# A nanobody interface with a Roadblock/LAMTOR2 domain protein

The target, a Roadblock/LAMTOR2 domain-containing protein from Gammaproteobacteria: MQLDDLKQKILTIANKEYPGVALIEFEDNKIVSLSEYDIEDVIKALTELQDNAFLINAIRIGTDQTVSFGHLEITAKGRSFLK

The starting binder, a nanobody of 119 residues: QVQLQESGGGLVQPGGSLRLSCAASGFTSSNWFMYWVRQAPEKGLEWVSTINLDDGSTYYKDSVKGRFTVSRDNAKNTLYLQMNSLKPEDAAQYYCATHAGDYRSRLYRGQGTQVTVSS

Predicted structure:
């Protein structure tokens, strides 16, 4: 998997807090640290990063399309791929 | 509406203990994690600990591992943070926090409770 600019930025934010987690905070319907991106693009990126095991505990999409957020926790795979 | 109210802060000496409480209400099935976070003057919000509301798993910032314990009393809808071996660097306003169930919701937190550590 190649990382676009958005996915790269997400993993960089999470890696800065390793081995801890980066909190997901909102302002004006945008994620504060990713305010230059539309929230729909961020949701897709988080989902793809999590599905590929670069992140865990970031996002959960219910059967009614309700989106729940957790936090940005980078995995060992994510850290290796970032380098 | 999720409502959170922190309590149990106070003044302790280094090495002392405190137990913080977070009275929580208004959760739905979409609530996933709760956090303890803290903020010292002129600093950003710092993650302290996480509890997974689905399975009860707990996670801690390295600097508090072995000293802090998160627990939950489901019957009272209360989250606790037991803080032992407190250090001056632990002094902060402590908040419990969670996301609402919709991606447009901000991270909710209560008014916080102050922990002060001084000899």
């Amino acid at each position: 998997m190649q990382l676009d600019d958005l996915k790269q930025k997400i993993l960089t934010i999470a890696n800065k807090e390793y081995p801890g987690v980066a909190l997901i905070e909102f302002e004006d319907n945008k994620i504060v640290s990713l305010s230059e991106y539309d929230i729909e693009d961020v949701i897709k990126a988080l989902t793809e990063l999590q599905d590929n095991a670069f992140l865990i505990n970031a996002i959960r999409i219910g059967t009614d399309q309700t989106v729940s957020f957790g936090h940005l926790e980078i995995t060992a795979k994510g850290r290796s791929f970032l380098k | 509406q999720v409502q959170l109210q922190e309590s149990g802060g106070g003044l302790v000496q280094p090495g002392g203990s405190l137990r913080l409480s977070c009275a929580a209400s208004g959760f739905t099935s979409s609530n996933w994690f709760m956090y303890w976070v803290r903020q010292a003057p002129e600093k950003g919000l710092e993650w302290v600990s996480t509890i997974n509301l689905d399975d009860g798993s707990t996670y801690y910032k390295d600097s508090v591992k072995g000293r802090f314990t998160v627990s939950r009393d489901n019957a009272k809808n209360t989250l606790y943070l037991q803080m032992n071996s407190l250090k001056p660097e632990d002094a902060a306003q402590y908040y419990c926090a969670t996301h609402a169930g919709d991606y447009r919701s901000r991270l909710y937190r209560g008014q916080g409770t102050q922990v002060t550590v001084s000899s």

Numbering is sequential along each chain and follows no antibody scheme. Every structure and outcome here comes from prediction, and none from experiment.

The site spans a target loop around L23, strand residues including R60 and F69, and the loop residues G70 and H71. In the binder's CDR1, W32 lies across target residues 57–60 and 68–70, F33 rests on N57, G70 and H71, and Y35 packs against L23 and H71 while hydrogen bonding to H71 and the G70 backbone. Framework residues V37 and W47 also cover target L23. In CDR2, D54 forms a salt bridge with target R60, and in CDR3, H99 hydrogen bonds to the target backbone at I24 and F69.

Each trial makes substitutions in the parent, the best binder design so far.

## The CDR1 face and its neighbours

Trial 1, F33Y/Y35N/D54S, is predicted to weaken binding greatly. The variant cannot be placed reliably on the target, so only the old contacts are available. The substitutions add a hydroxyl to one ring beside target H71, remove the other ring, and take away the charge paired with target R60. Any of these could contribute.

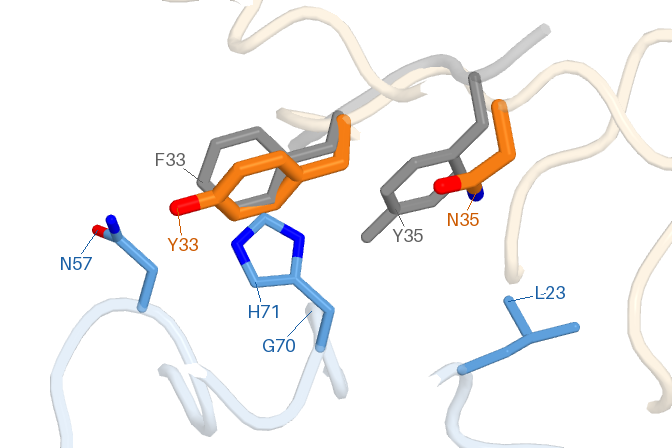
F33Y and Y35N beside target L23, N57, G70 and H71, with old side chains in gray, new ones in orange and target residues in blue. These views use one predicted model apiece and draw its polar contacts as dashes; some don't hold up in repeat predictions, and the text doesn't count them.

In trial 2, Y35N/Y103R/S105K is expected to reduce affinity sharply. Binder N35 still reaches target L23 but loses the tyrosine's hold on G70 and H71. Position 103 keeps target I43 and trades I39 and F69 for a salt bridge with E40, while K105, like the serine, only grazes target F26. The new charge pair apparently cannot repay the lost aromatic contacts.

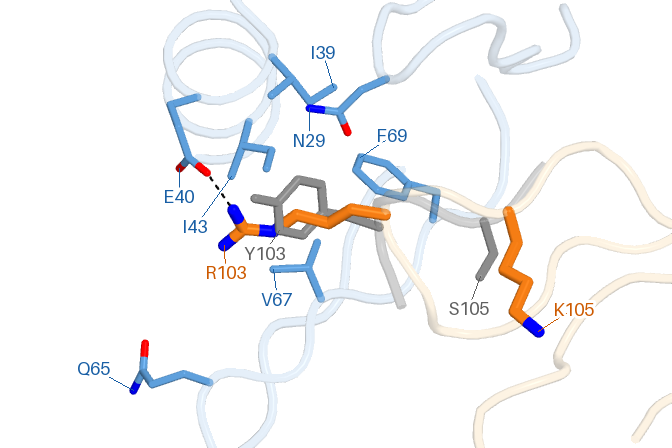
Y103R and S105K, with target residues including I39, E40, I43 and F69.

Trial 3 makes S30T/H99Y, which is predicted to weaken binding. Binder T30 keeps its backbone hydrogen bond to target S68 and adds contact with T66. Y99 gains packing on target I24 but loses the hydrogen bond to the F69 backbone, and binder R104 leaves target N29. Added packing does not guarantee a better design.

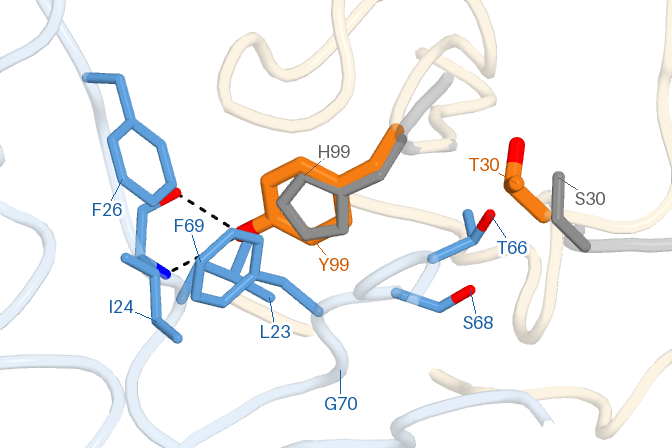
H99Y and S30T near target I24, F26, T66, S68 and F69.

## CDR2 and CDR3 at the target's loops

Trial 4, S29Q/T50H/G101R, is expected to enhance affinity, and the variant becomes the parent. Binder T50 only brushes target H71, whereas H50 packs against both V21 and H71. G101 has no side chain to offer, whereas R101 forms a salt bridge with target D64 and rests on T66. Q29 makes no lasting contact, so the other two substitutions are the likelier contributors. The gain comes despite some lost contacts, including the hydrogen bond from binder S30 to target S68.

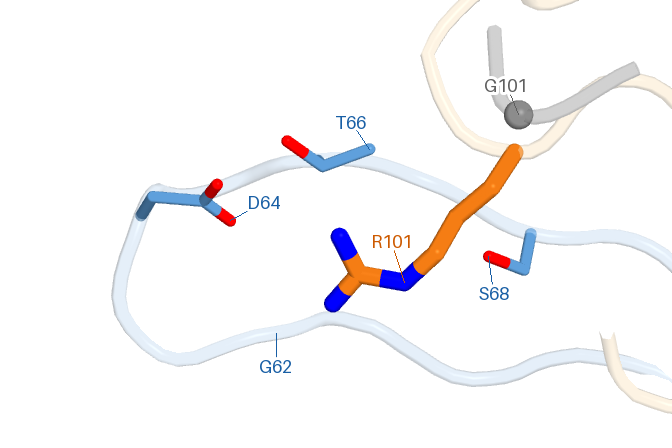
G101R with target G62, D64, T66 and S68.

With H99D/S105N, trial 5 is predicted to leave binding about the same, and the parent is kept. Binder D99 gives up the histidine's hydrogen bonds to target I24 and F69, and position 105 stays at the fringe. Neighbouring binder A100, however, now packs against target F26 and makes a backbone-to-backbone hydrogen bond with F69. This may compensate, suggesting that the histidine's bonds are replaceable.

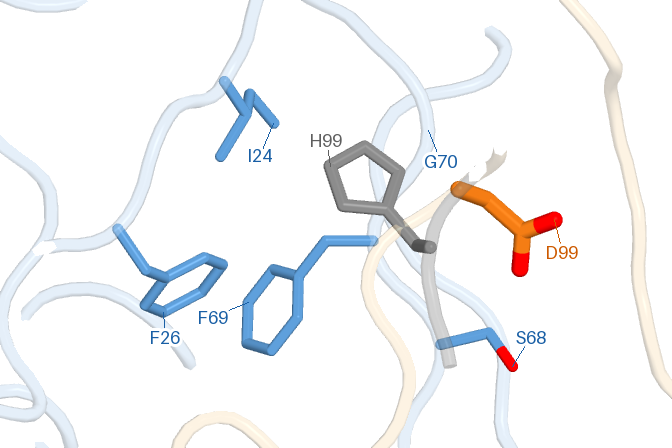
H99D with target I24, F26, S68, F69 and G70.

Trial 6 combines F33Y/H50T/H99Y and is expected to reduce affinity greatly. The binder shifts on the target. Y99 moves from target I24 toward F26, N29 and V67, Y33 leaves target N57 and H71 for S68 and F69, and T50 loses the histidine's packing. Binder Y35 also loses its hydrogen bond to target H71. The larger side chains may fit only by displacing the rest of the interface.

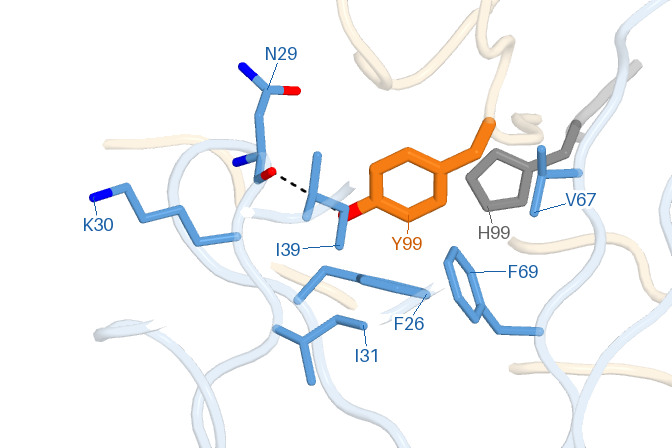
H99Y near target F26, N29, V67 and F69, with the old binder laid onto the new pose.

## The surface around target R60

In trial 7, S30Q/W32I/D54Y is predicted to weaken binding severely. Where binder W32 spans target residues 57–60, F69 and G70, I32 reaches only S68. Y54 hydrogen bonds to target R60 but cannot pair with its charge, and the bridge from binder R101 to target D64 also disappears. New contacts from Q30 to target T66 and S68 seem a poor exchange for the broad ring and the salt bridges.

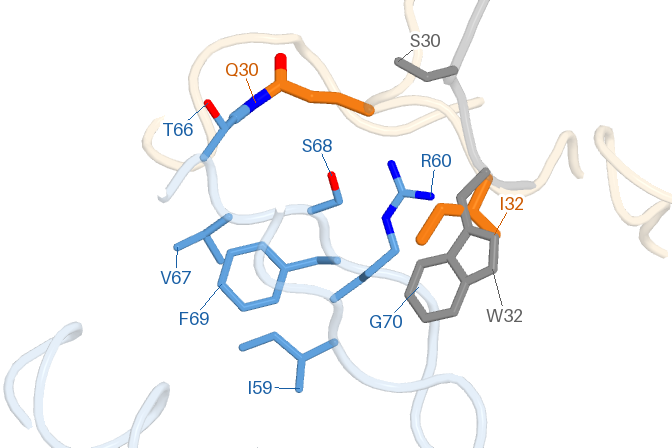
W32I and S30Q near target I59, R60, T66, S68 and F69.

Trial 8, W32R/H50T, is expected to reduce affinity by a large margin. No dependable bound structure emerges. Arginine would put a flexible positive side chain beside target R60, where the flat tryptophan sits in the parent, and threonine would give up the packing on target V21 and H71. Repulsion and lost surface are both plausible causes.

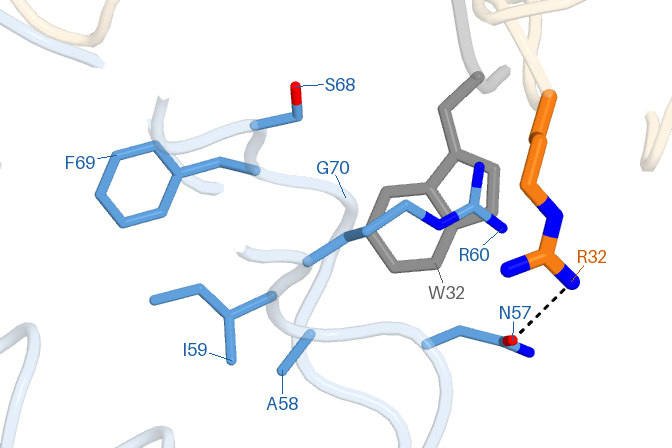
W32R near target N57, A58, I59, R60 and F69.

## The CDR3 rim and the central aromatics

Trial 9 introduces Y103F/L107F, which is predicted to strengthen binding, and both substitutions pass into the parent. Binder L107 only skims target I24 and E25, while F107 packs against E25, perhaps because the ring covers more of that residue's nonpolar stem. Y103 by now has only slight contact with target V67, and F103 has no steady partner, so the contacts do not explain any contribution it makes.

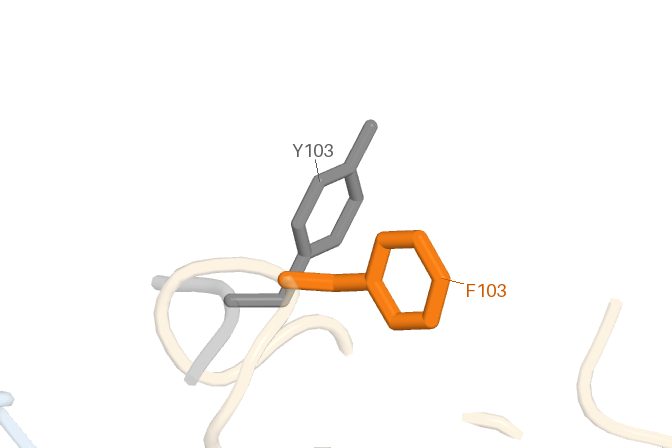
Y103F, with no target residue close enough to be drawn.

Y35F/R101Q, in trial 10, is expected to reduce affinity sharply. Without the hydroxyl, binder F35 loses the hydrogen bonds to target G70 and H71 and scarcely reaches L23. Neutral Q101 loses the bridge to target D64. The binder shifts, with its H50 and Y59 gaining contacts to target H71 as V37 leaves target L23. The lost polar interactions probably help to hold the parent in register.

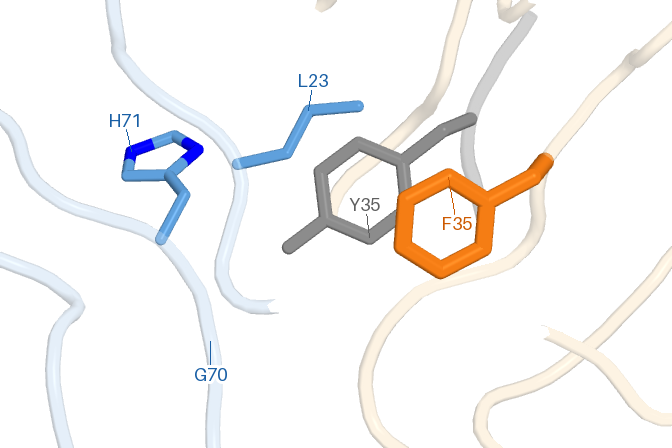
Y35F with target L23, G70 and H71.

Trial 11, W32Q/F107N, is predicted to weaken binding. Binder Q32 hydrogen bonds to target R60 and packs against it, but abandons the rest of the tryptophan's footprint. N107 stays on target E25 and adds a hydrogen bond to the I24 backbone. Even with extra contacts from binder H99 and F103, the new polar bonds appear not to replace the aromatic surface.

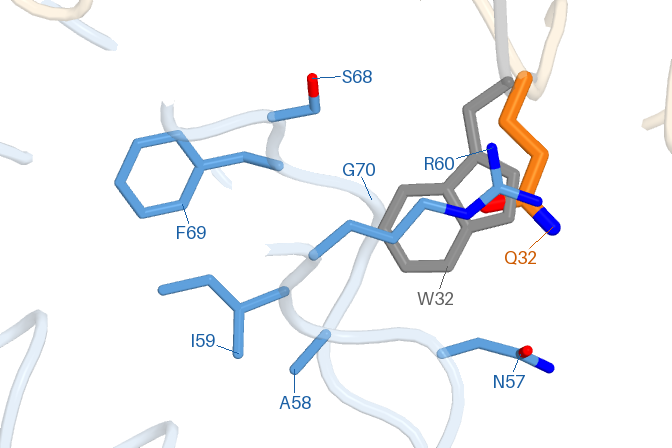
W32Q near target N57, A58, I59, R60 and G70.

## The patch between target I24 and H71

In trial 12, N31T/H99Y/F107L is expected to reduce affinity greatly. Binder position 31 has little contact before or after. Y99 adds packing on target I24 and F26 and moves a hydrogen bond from the backbone of F69 to that of G70, while L107 loses target E25. The contacts alone do not explain so large an effect, although fitting a tyrosine here may carry a cost.

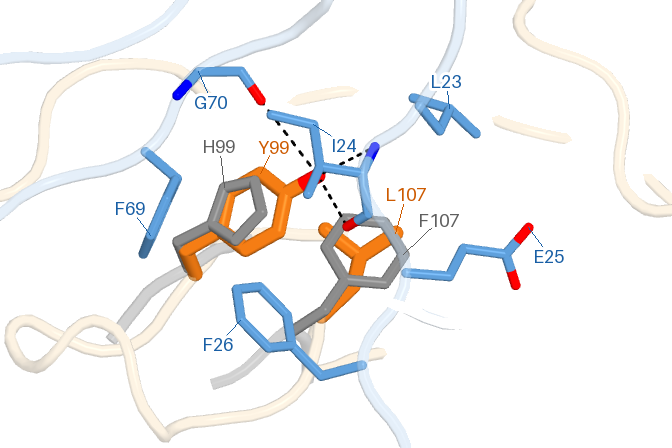
H99Y and F107L near target I24, E25, F26, F69 and G70.

Trial 13 applies F33Y/H50T/H99Y, the set from trial 6, to the current parent, and is predicted to weaken binding greatly. This time the binding mode is too uncertain to describe. In the parent, F33 and H50 both touch target H71, and H99 lies against target F69 and G70, so the set probably disturbs one short stretch from several sides.

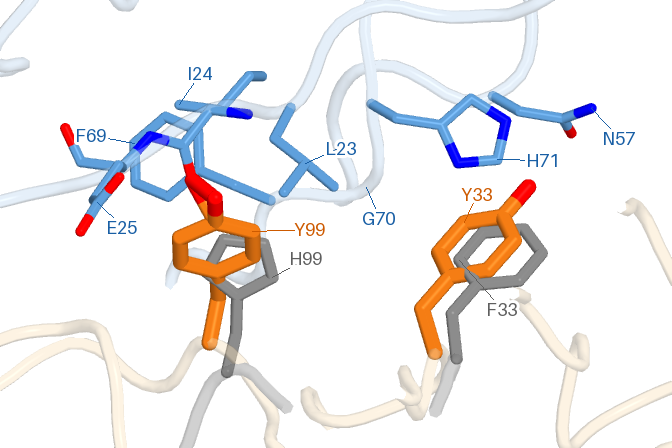
H99Y and F33Y near target I24, N57, F69, G70 and H71.

For trial 14, F33L/H50G/S105T, a large reduction in affinity is expected. The variant has no reliable placement. Leucine and glycine remove rings that meet target H71. Threonine adds a branch at binder S105, which in the current parent packs against target F69 and hydrogen bonds to its backbone. The individual effects cannot be separated.

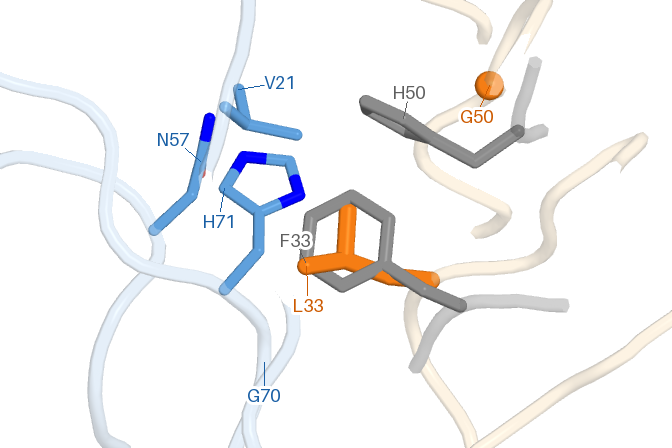
F33L and H50G with target V21, N57, G70 and H71.

Trial 15, D54Y/H99L/S105M, is predicted to weaken binding. Each new side chain packs against the target: Y54 on R60, L99 on I24, F26 and F69, and M105 on F26 and F69. Yet the salt bridge and the hydrogen bonds made from these positions are gone. Covering charged and backbone groups without giving them polar partners is a likely cost.

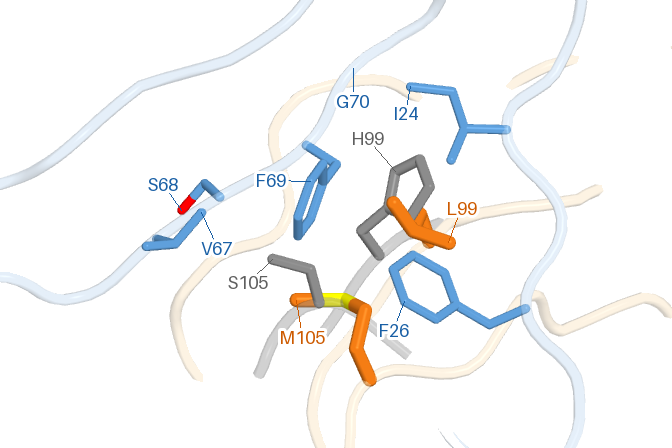
H99L and S105M near target I24, F26, F69 and G70.

With F33L/R101N/R104S, trial 16 is expected to reduce affinity. Binder L33 only grazes target N57, G70 and H71, where phenylalanine packs, and N101 lacks the length and charge to bridge to target D64. Position 104 is peripheral in both forms. Binder W32, H50 and F107 also lose some packing, which suggests a general loosening.

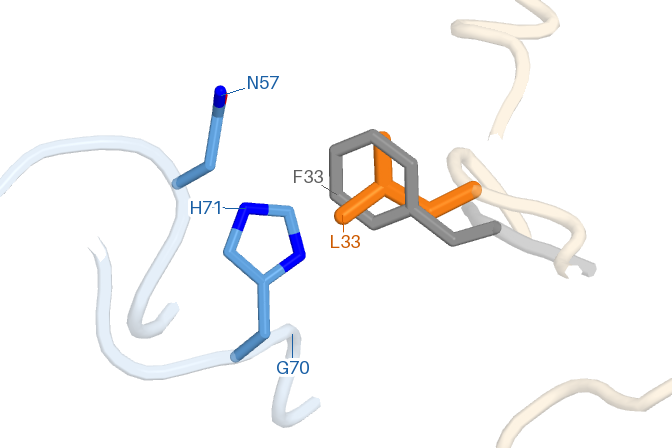
F33L with target N57, G70 and H71.

Trial 17 makes N31V/H99Y/F107L and is predicted to weaken binding severely. Neither V31 nor L107 holds a steady contact, so the packing on target E25 is lost. Binder Y99 spreads over target I24, F26, F69 and G70 but loses the hydrogen bond to F69. The resemblance to trial 12 points toward the shared H99Y/F107L pair, without dividing the cost between them.

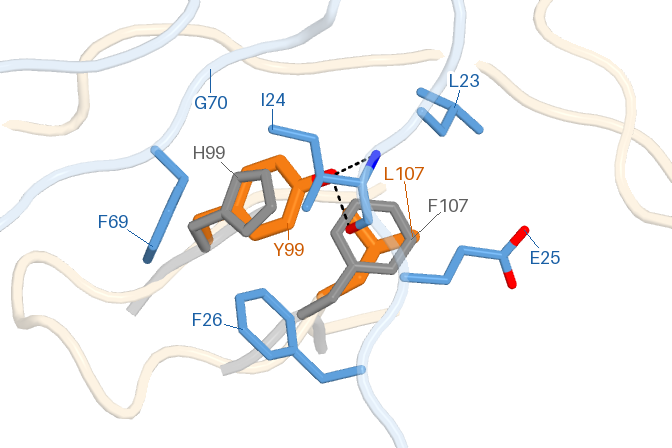
H99Y and F107L beside target I24, E25, F26 and F69.

## Target L23, H71 and the flanks of the site

In trial 18, Y35F/R104L/S105D is expected to reduce affinity greatly. Binder F35 keeps none of the tyrosine's steady contacts, and D105 loses the serine's hydrogen bond and packing at target F69. L104 gains packing on target F26, and binder H50 gains a hydrogen bond to target H71. As in trial 10, the ring at 35 disengages, suggesting that the hydroxyl helps to seat it.

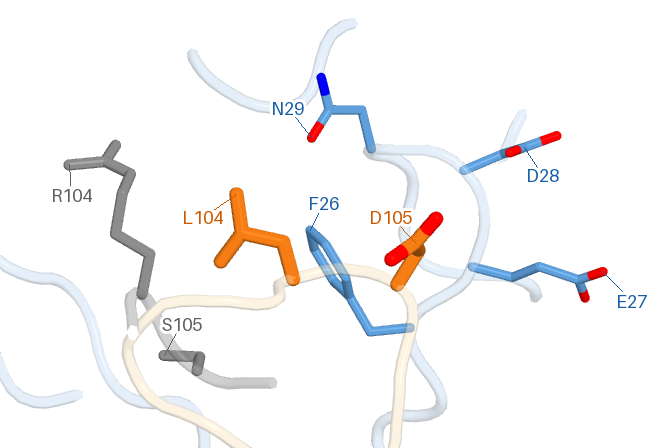
S105D and R104L with target F26, E27, D28 and N29, the old binder laid onto the new pose.

Trial 19, F33L/Y35V/D54S, is predicted to weaken binding by a large margin. No trustworthy complex is obtained. Smaller aliphatic side chains replace the CDR1 rings at target G70 and H71, and serine removes the charge opposite target R60, probably leaving too little to orient the binder.

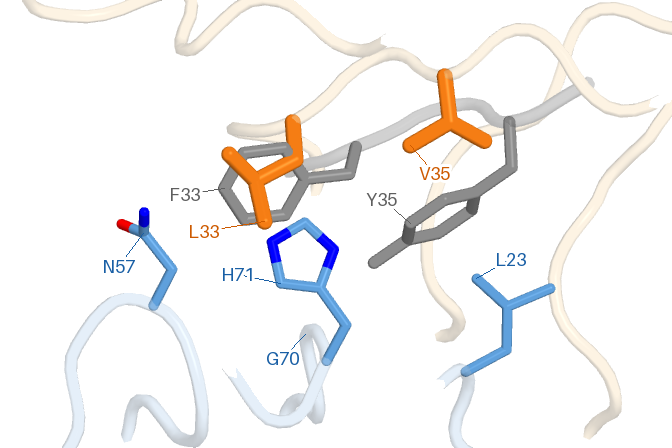
F33L and Y35V with target L23, N57, G70 and H71.

## The whole interface

The best design is the one from trial 9, which carries S29Q/T50H/G101R/Y103F/L107F and is predicted to bind far more strongly than the starting nanobody, through a confidently modelled interface.

Its sequence: QVQLQESGGGLVQPGGSLRLSCAASGFTQSNWFMYWVRQAPEKGLEWVSHINLDDGSTYYKDSVKGRFTVSRDNAKNTLYLQMNSLKPEDAAQYYCATHARDFRSRFYRGQGTQVTVSS

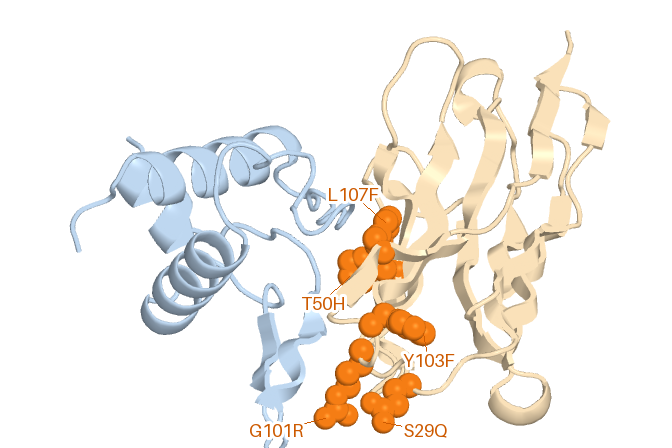
The final complex, with the target in pale blue, the binder in pale orange and side chains that differ from the start as orange spheres.

The predictions favor an aromatic CDR1 face: a broad tryptophan at 32 across target residues 57–60, phenylalanine at 33 against target N57, G70 and H71, and tyrosine at 35, able both to pack on target L23 and to hydrogen bond with G70 and H71. Hydrophobic framework residues V37, L45 and W47 also cover target L23, though no trial varies them.

Around this core, the favored binder has histidine at 50 against target V21 and H71, an acidic residue at 54 for target R60, and a long basic one at 101 for target D64. A small serine at 105 can reach the backbone of target F69, and phenylalanine at 107 covers target E25. Position 99 appears to suit a compact polar side chain: histidine serves, and aspartate is tolerated alongside S105N.

The predictions disfavor designs that replace the CDR1 aromatics, even by adding a hydroxyl at 33 or removing one at 35, and those that shrink H50, neutralize either salt bridge, or put tyrosine or leucine at 99. Because every trial changes several residues together, these preferences for single positions remain inferences from recurring patterns.